Researcher: How does a nanobody grip a surface where exposed hydrophobic side chains lie among charged ones? That is the problem with this site on a beta/gamma crystallin 'Greek key' domain-containing protein from Clupeocephala.

The target is: MICLAEQLNVKHINLAHHPHNAQYTSNAGMKLSQNMDRMGKHTGSFRIRLYERPDFQGQTMECSDDCPSLFERFRQREVHSCNVLDGAWIFFEQPNFRGRQYLLERGEYRCFTDWNAMHPTVGSIRRIQDF

The starting nanobody is: QVQLVESGGGSAQPGGSLRLSCAVSGSTSDVLAYGWFRQAPGKQRELVARILYNNERTNYADSVKGRFTISRDNGWNTVYLQSNSLKPEDSAVYYCNVLMFDPETGKFEYYWGQGTQVTVSS

Modelled complex:
């Protein structure tokens, strides 16, 4: 399924993840600077919630550590929305941290286009511990 | 592989401005973030500003918020730090930095420029 409504809706795309709207609104509890050291690295826990369908619907997959294969762990090859609860994460199109990469900061992503992907394929995910 | 060259440092009066530039060349396809860090004598290097490649979100140290702005040109060939309302405590060597992920090693790699001195007189 393509998230065309999110792509065409300036209020949706720009309000949810646009710098002045999505960043502020979706990060209402944004205290990332409070959990960062002098080098800007995250010092707290890592948590991400992944969803089978857009807008946080369907089967939920939760991670607090690196996942080298979403298929082996969750029997899923796609992520349509997600909520990055703590820390920052990289999505990889292929298992074992291969393929095209997408960096996701804390916040809500109601559709895969919200992390600039053209397809919902996610094979692996990894925490960014050095960021 | 990736090369970073800072310029635009120098002396300023309190309340003045400087625009730092970081020329970025080489293999940049795997860059996750571009940053500016600084290090004053006897102190640890600290983040000043950071911009993410994929969504252009920015982060700033509390000490520079509202005064400094990180930006880039269209091709990501140059990353800038516009440093306004300078204070003596902003005096430091400023380093450009990129963060990359190496899928072969599974590790994040930092690449640094040589640094450019900023001195704000009292």

Modeller: It has to cover the greasy parts without stranding the charges. All structures and binding effects here are computed, not measured. Numbering is sequential along each chain, with no antibody scheme. Each design is made from and compared with the template, the best design so far.

Researcher: In the binder's CDR3, what does F to Y at position 108 do?

Modeller: It is predicted to bind worse, so the template stays. F108 lies against the target's I90, I128 and D130. The added hydroxyl may suit that partly hydrophobic spot poorly, but the new pose is too uncertain to tell.

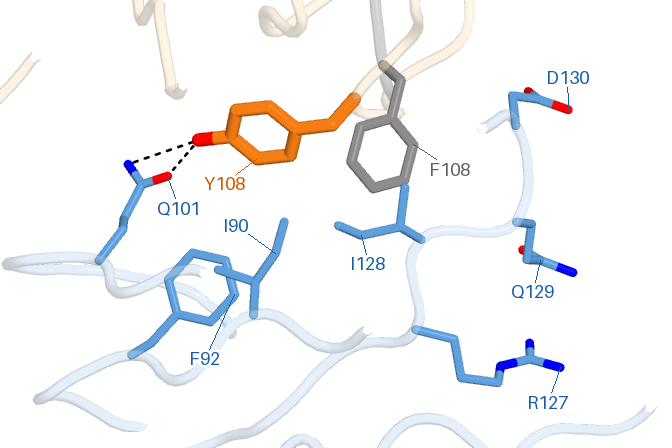
F to Y at position 108 near target I90, I128 and D130, with the old side chain gray, the new one orange and target residues blue. Dashes in these pictures mark polar contacts in a single prediction; a bond that most other predictions lack is treated as absent in the text.

Researcher: And F to T at position 108, with Y to H at position 110?

Modeller: Predicted affinity rises, and both changes enter the template. The pose shifts, and T108 trades the ring's packing for a hydrogen bond to the target's D130 backbone. H110 loses tyrosine's hold on D130. Neither change can be credited alone.

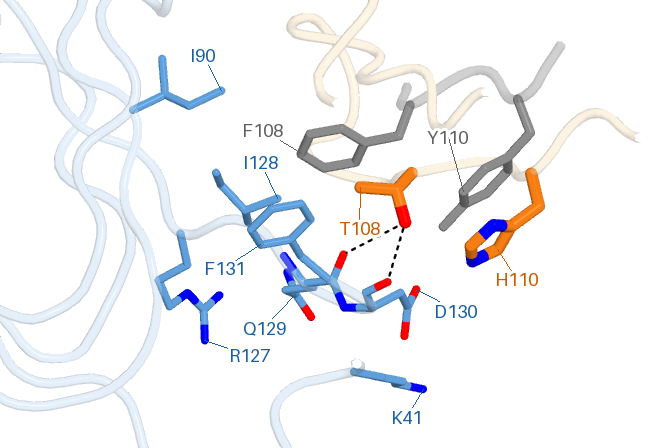
F to T at position 108 and Y to H at position 110, with target I90, I128, D130 and F131.

Researcher: What about K to E at position 107, in the same loop?

Modeller: This is a better predicted binder and becomes the template. Lysine has no stable contact, while glutamate grazes the target's R126. Reversing the charge near an arginine plausibly helps, though the pose and other contacts also change.

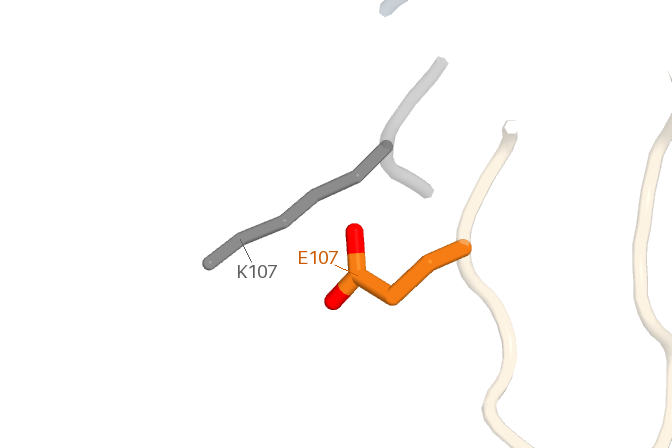
K to E at position 107, with no target residue close enough to draw.

Researcher: In CDR2, how does E to Y at position 56 fare?

Modeller: It is predicted to bind more weakly and is dropped. Glutamate only brushes the target's H20, and tyrosine finds no partner. The cost may be indirect: as the pose moves, the binder's N54 loses hydrogen bonds to the backbone of target L103 and W115.

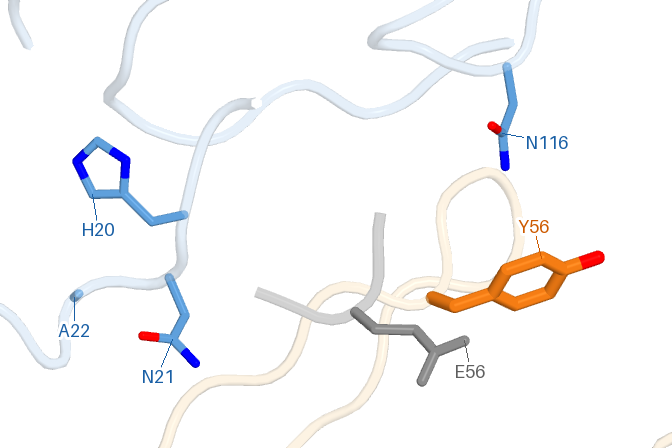
E to Y at position 56, near target H20, N21 and N116.

Researcher: What comes of L to F at position 99, in CDR3?

Modeller: The design is predicted to bind better, and F99 is kept. Leucine reaches only the target's F131, whereas the ring also meets L103, I128 and D130, probably filling a largely hydrophobic space more completely. The binder's E107 gains a salt bridge to target R126, while its E46 loses one to target R38.

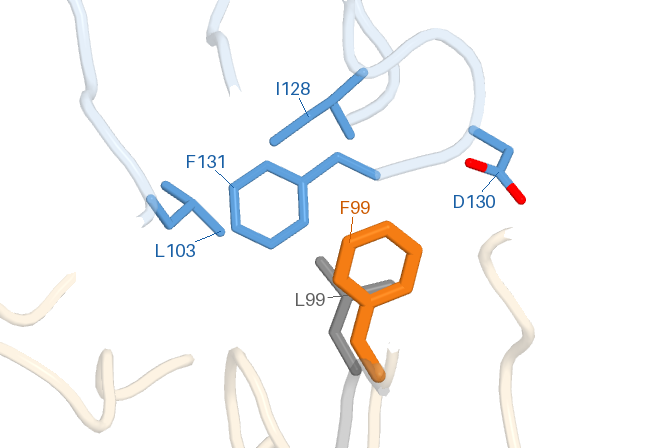
L to F at position 99, among target L103, I128, D130 and F131.

Researcher: And R to T at position 50, in CDR2?

Modeller: Predicted affinity falls, so arginine stays. It rests against the target's F131 and hydrogen-bonds to that residue's backbone. Threonine does neither, presumably because it is too short.

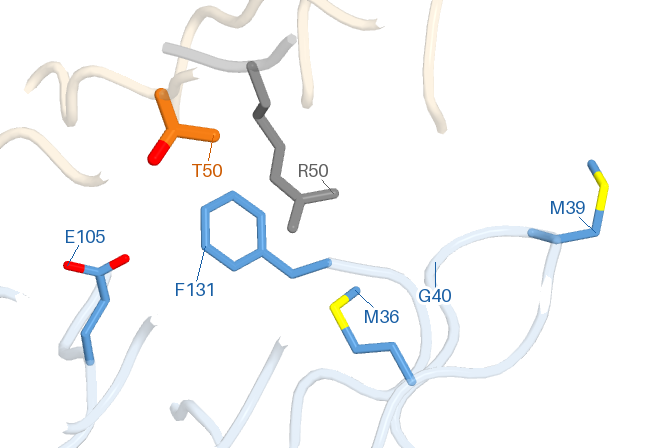
R to T at position 50, with target G40, E105 and F131.

Researcher: What does G to L at position 106 do in CDR3?

Modeller: It is predicted to bind more tightly and joins the template. The backbone hydrogen bond to the target's R126 survives, and the new side chain meets target F97. That hydrophobic contact seems to outweigh losing the binder's E107 salt bridge.

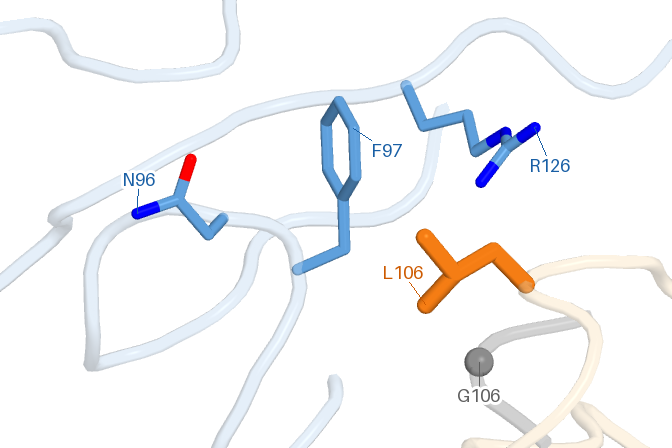
G to L at position 106, beside target N96, F97 and R126.

Researcher: How about N to Q at position 55, in CDR2?

Modeller: Predicted affinity is about the same, and the template stands. Asparagine skims the target's D114 and N116. The longer glutamine touches target W115 and hydrogen-bonds to the L103 backbone, so added contacts need not bring a gain.

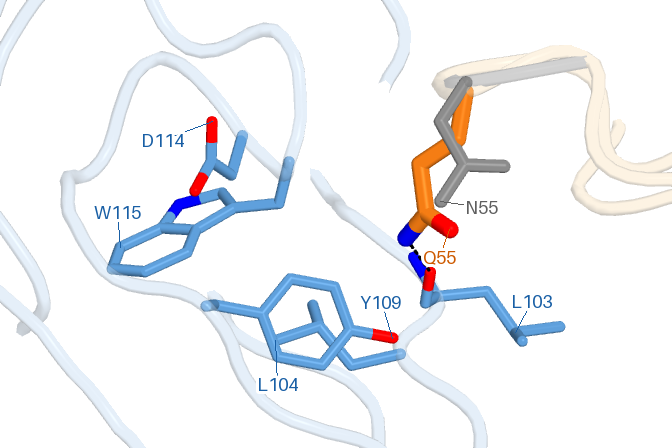
N to Q at position 55, with target L103, D114 and W115, the old binder laid onto the new pose.

Researcher: And N to K at position 59, further along that loop?

Modeller: Predicted binding is essentially unchanged, so asparagine remains. Its hydrogen bond to the target's E105 disappears, and lysine forms no salt bridge in return. The binder's L52 gains contact with target F131, which may compensate.

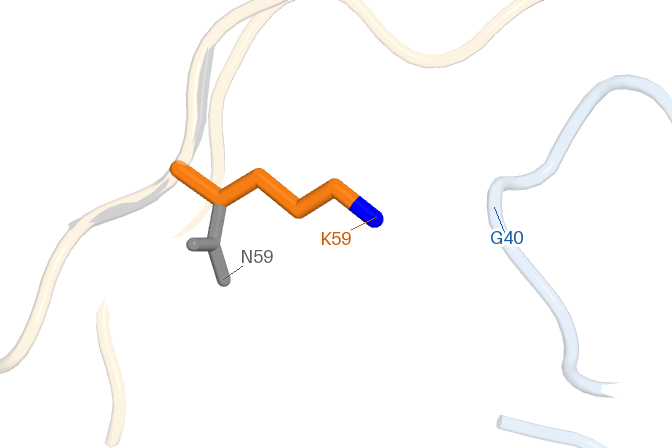
N to K at position 59, near target G40, the old binder laid onto the new pose.

Researcher: What happens in CDR3 with F to Q at position 99?

Modeller: It is predicted to bind far worse and is discarded. Of the ring's partners on the target, glutamine keeps F131 but loses L103, I128 and D130. A polar amide is probably a poor filler for this greasy space.

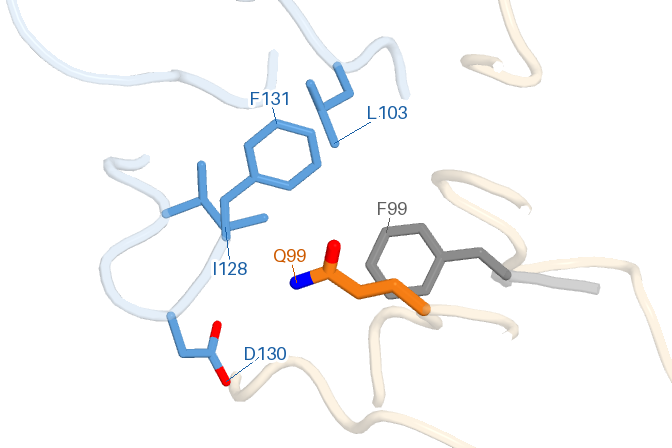
F to Q at position 99, among target L103, I128, D130 and F131.

Researcher: In CDR2, what about R to L at position 57?

Modeller: This is a poorer predicted binder, so R57 stays. Arginine forms a salt bridge with the target's E105, hydrogen-bonds to Y109 and touches H18 and P19. Leucine offers only contact with target M30, apparently too little to replace those polar links.

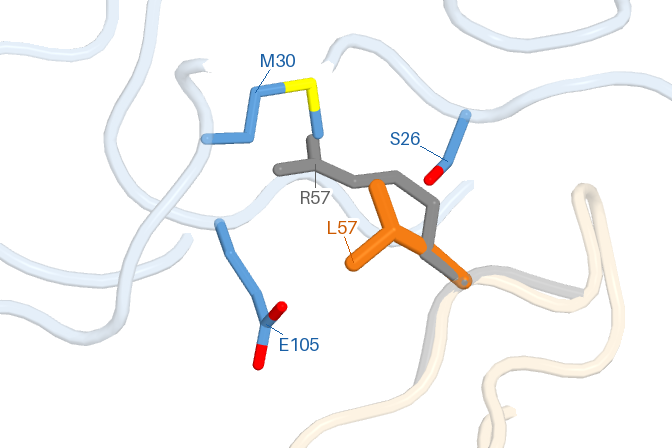
R to L at position 57, with target S26, M30 and E105, the old binder laid onto the new pose.

Researcher: And F to L at position 101, in CDR3?

Modeller: Predicted affinity falls, and the template holds. Both side chains touch the target's F92 and Q101, but the pose shifts and the binder's L106 leaves target F97. A flat ring may fit this aromatic patch more snugly.

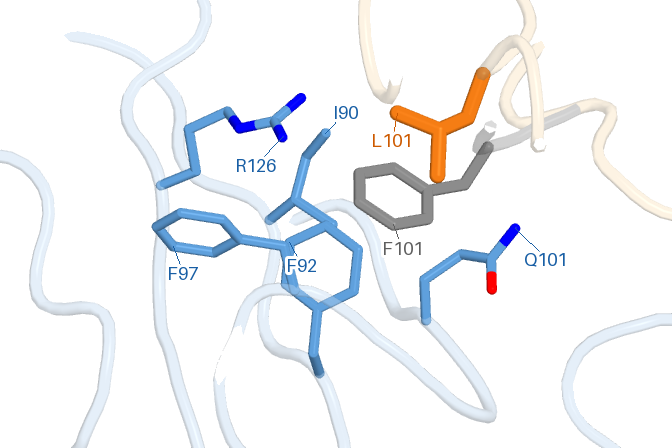
F to L at position 101, facing target F92, F97 and Q101.

Researcher: What about F to M at position 101?

Modeller: It is predicted to bind worse and is set aside. Methionine also keeps the target's F92 and Q101, so the contacts don't explain the loss. With leucine, it suggests that hydrophobicity alone is not enough here.

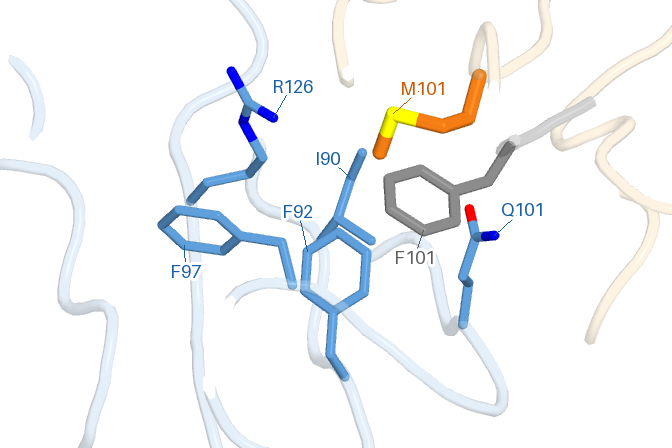
F to M at position 101, facing target F92, F97 and Q101.

Researcher: How does S to D at position 29, in CDR1, fare with F to W at position 101?

Modeller: The pair is predicted to bind better, and both are carried forward. Tryptophan keeps the target's F92 and Q101 and adds I90, F97 and R126, while the binder's E107 regains its salt bridge. Neither residue at position 29 makes steady contact. The larger ring is a plausible cause, but no design separates the two changes.

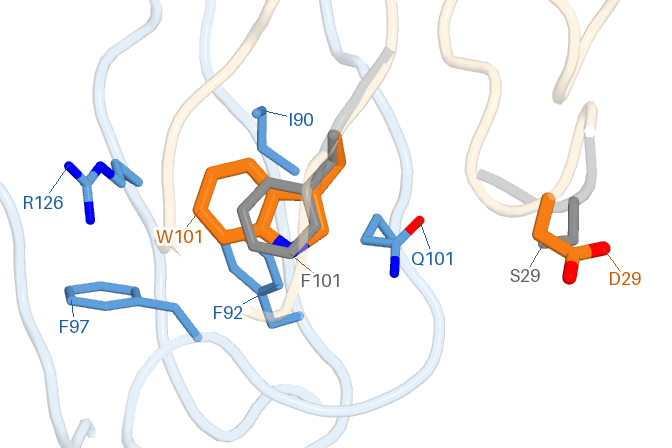
S to D at position 29 and F to W at position 101, with target I90, F92, F97, Q101 and R126, the old binder laid onto the new pose.

Researcher: And F to T at position 99?

Modeller: It is predicted to bind more weakly, so phenylalanine stays. Threonine retains only the target's F131, and the binder's W101 loses target F97. Like leucine and glutamine, it seems unable to span the space that the ring covers.

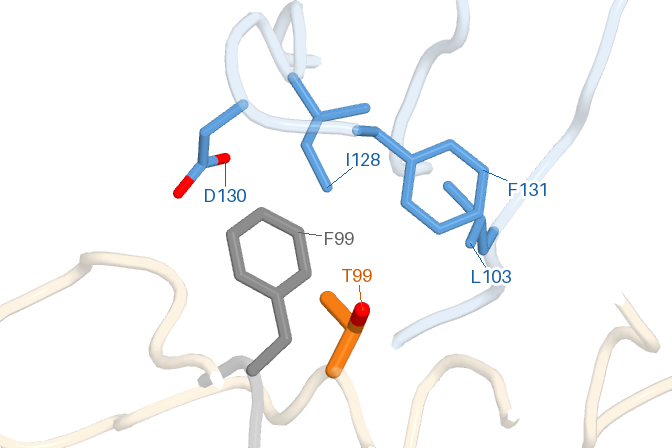
F to T at position 99, among target L103, I128, D130 and F131.

Researcher: In CDR2, what does N to T at position 55 do?

Modeller: Predicted affinity rises, giving a new template. Asparagine's glancing contacts with the target's Y109, D114 and N116 give way to packing against W115. Glutamine reaches W115 too, without benefit, so threonine's compact, branched shape may be what matters.

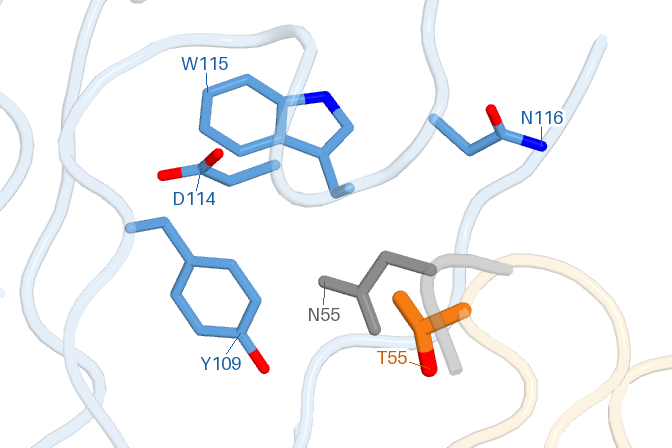
N to T at position 55, near target Y109, D114, W115 and N116.

Researcher: What about H to N at position 110, in CDR3?

Modeller: Predicted affinity holds roughly level, and histidine stays. Its hydrogen bond to the target's D130 backbone is lost, but the binder's R50 gains one to the backbone of target G40, perhaps offsetting it.

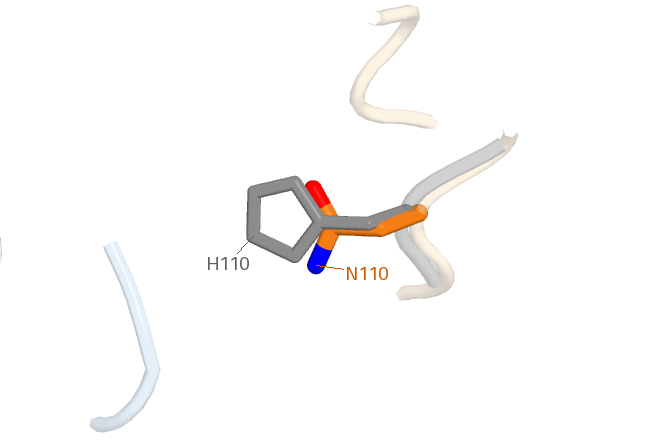
H to N at position 110, the old binder laid onto the new pose, with no target residue close enough to draw.

Researcher: And A to L at position 33, in CDR1, with L to V at position 52, in CDR2?

Modeller: The design is predicted to bind about equally well, so neither is kept. Where alanine only grazes the target's F131, L33 meets both F131 and L103. V52 keeps target L103 and E105 but lets go of F131. The packing seems merely redistributed.

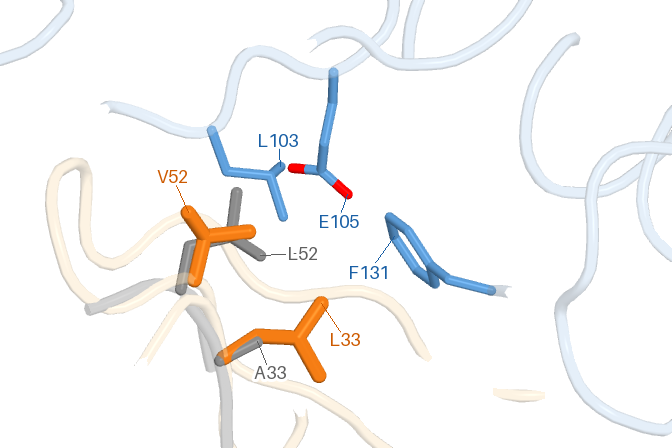
A to L at position 33 and L to V at position 52, with target L103, E105 and F131.

Researcher: Which design is best overall?

Modeller: The template carrying D29, T55, F99, W101, L106, E107, T108 and H110. It is predicted to bind far better than the starting nanobody, with a confidently modelled interface.

Its sequence is: QVQLVESGGGSAQPGGSLRLSCAVSGSTDDVLAYGWFRQAPGKQRELVARILYNTERTNYADSVKGRFTISRDNGWNTVYLQSNSLKPEDSAVYYCNVFMWDPETLETEHYWGQGTQVTVSS

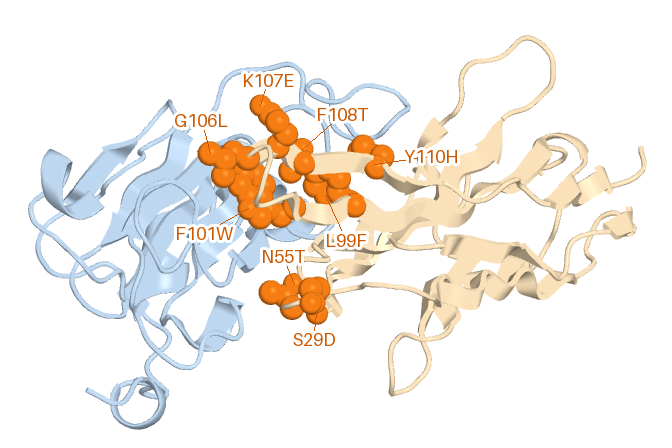
The whole final complex, target pale blue and binder pale orange, with side chains that differ from the start as orange spheres.

Researcher: What does this target want from a binder?

Modeller: The predictions favor aromatic rings in CDR3: phenylalanine at 99 against the target's L103, I128 and F131, and tryptophan at 101, seen only alongside D29, over target I90, F92 and F97. They also favor leucine at 106, glutamate at 107 near target R126, and the T108 and H110 pair by target D130.

In CDR2 they favor arginine at 50 for target F131, arginine at 57 for target E105, and threonine at 55 for target W115. The framework's F37, L47 and W112 cover target M39, though no change probes them. Positions 59 and 110 tolerate the neutral swaps seen here. The predictions argue against polar residues at 99, non-aromatic ones at 101, tyrosine at 56 or 108, and replacing either arginine with a shorter, uncharged side chain.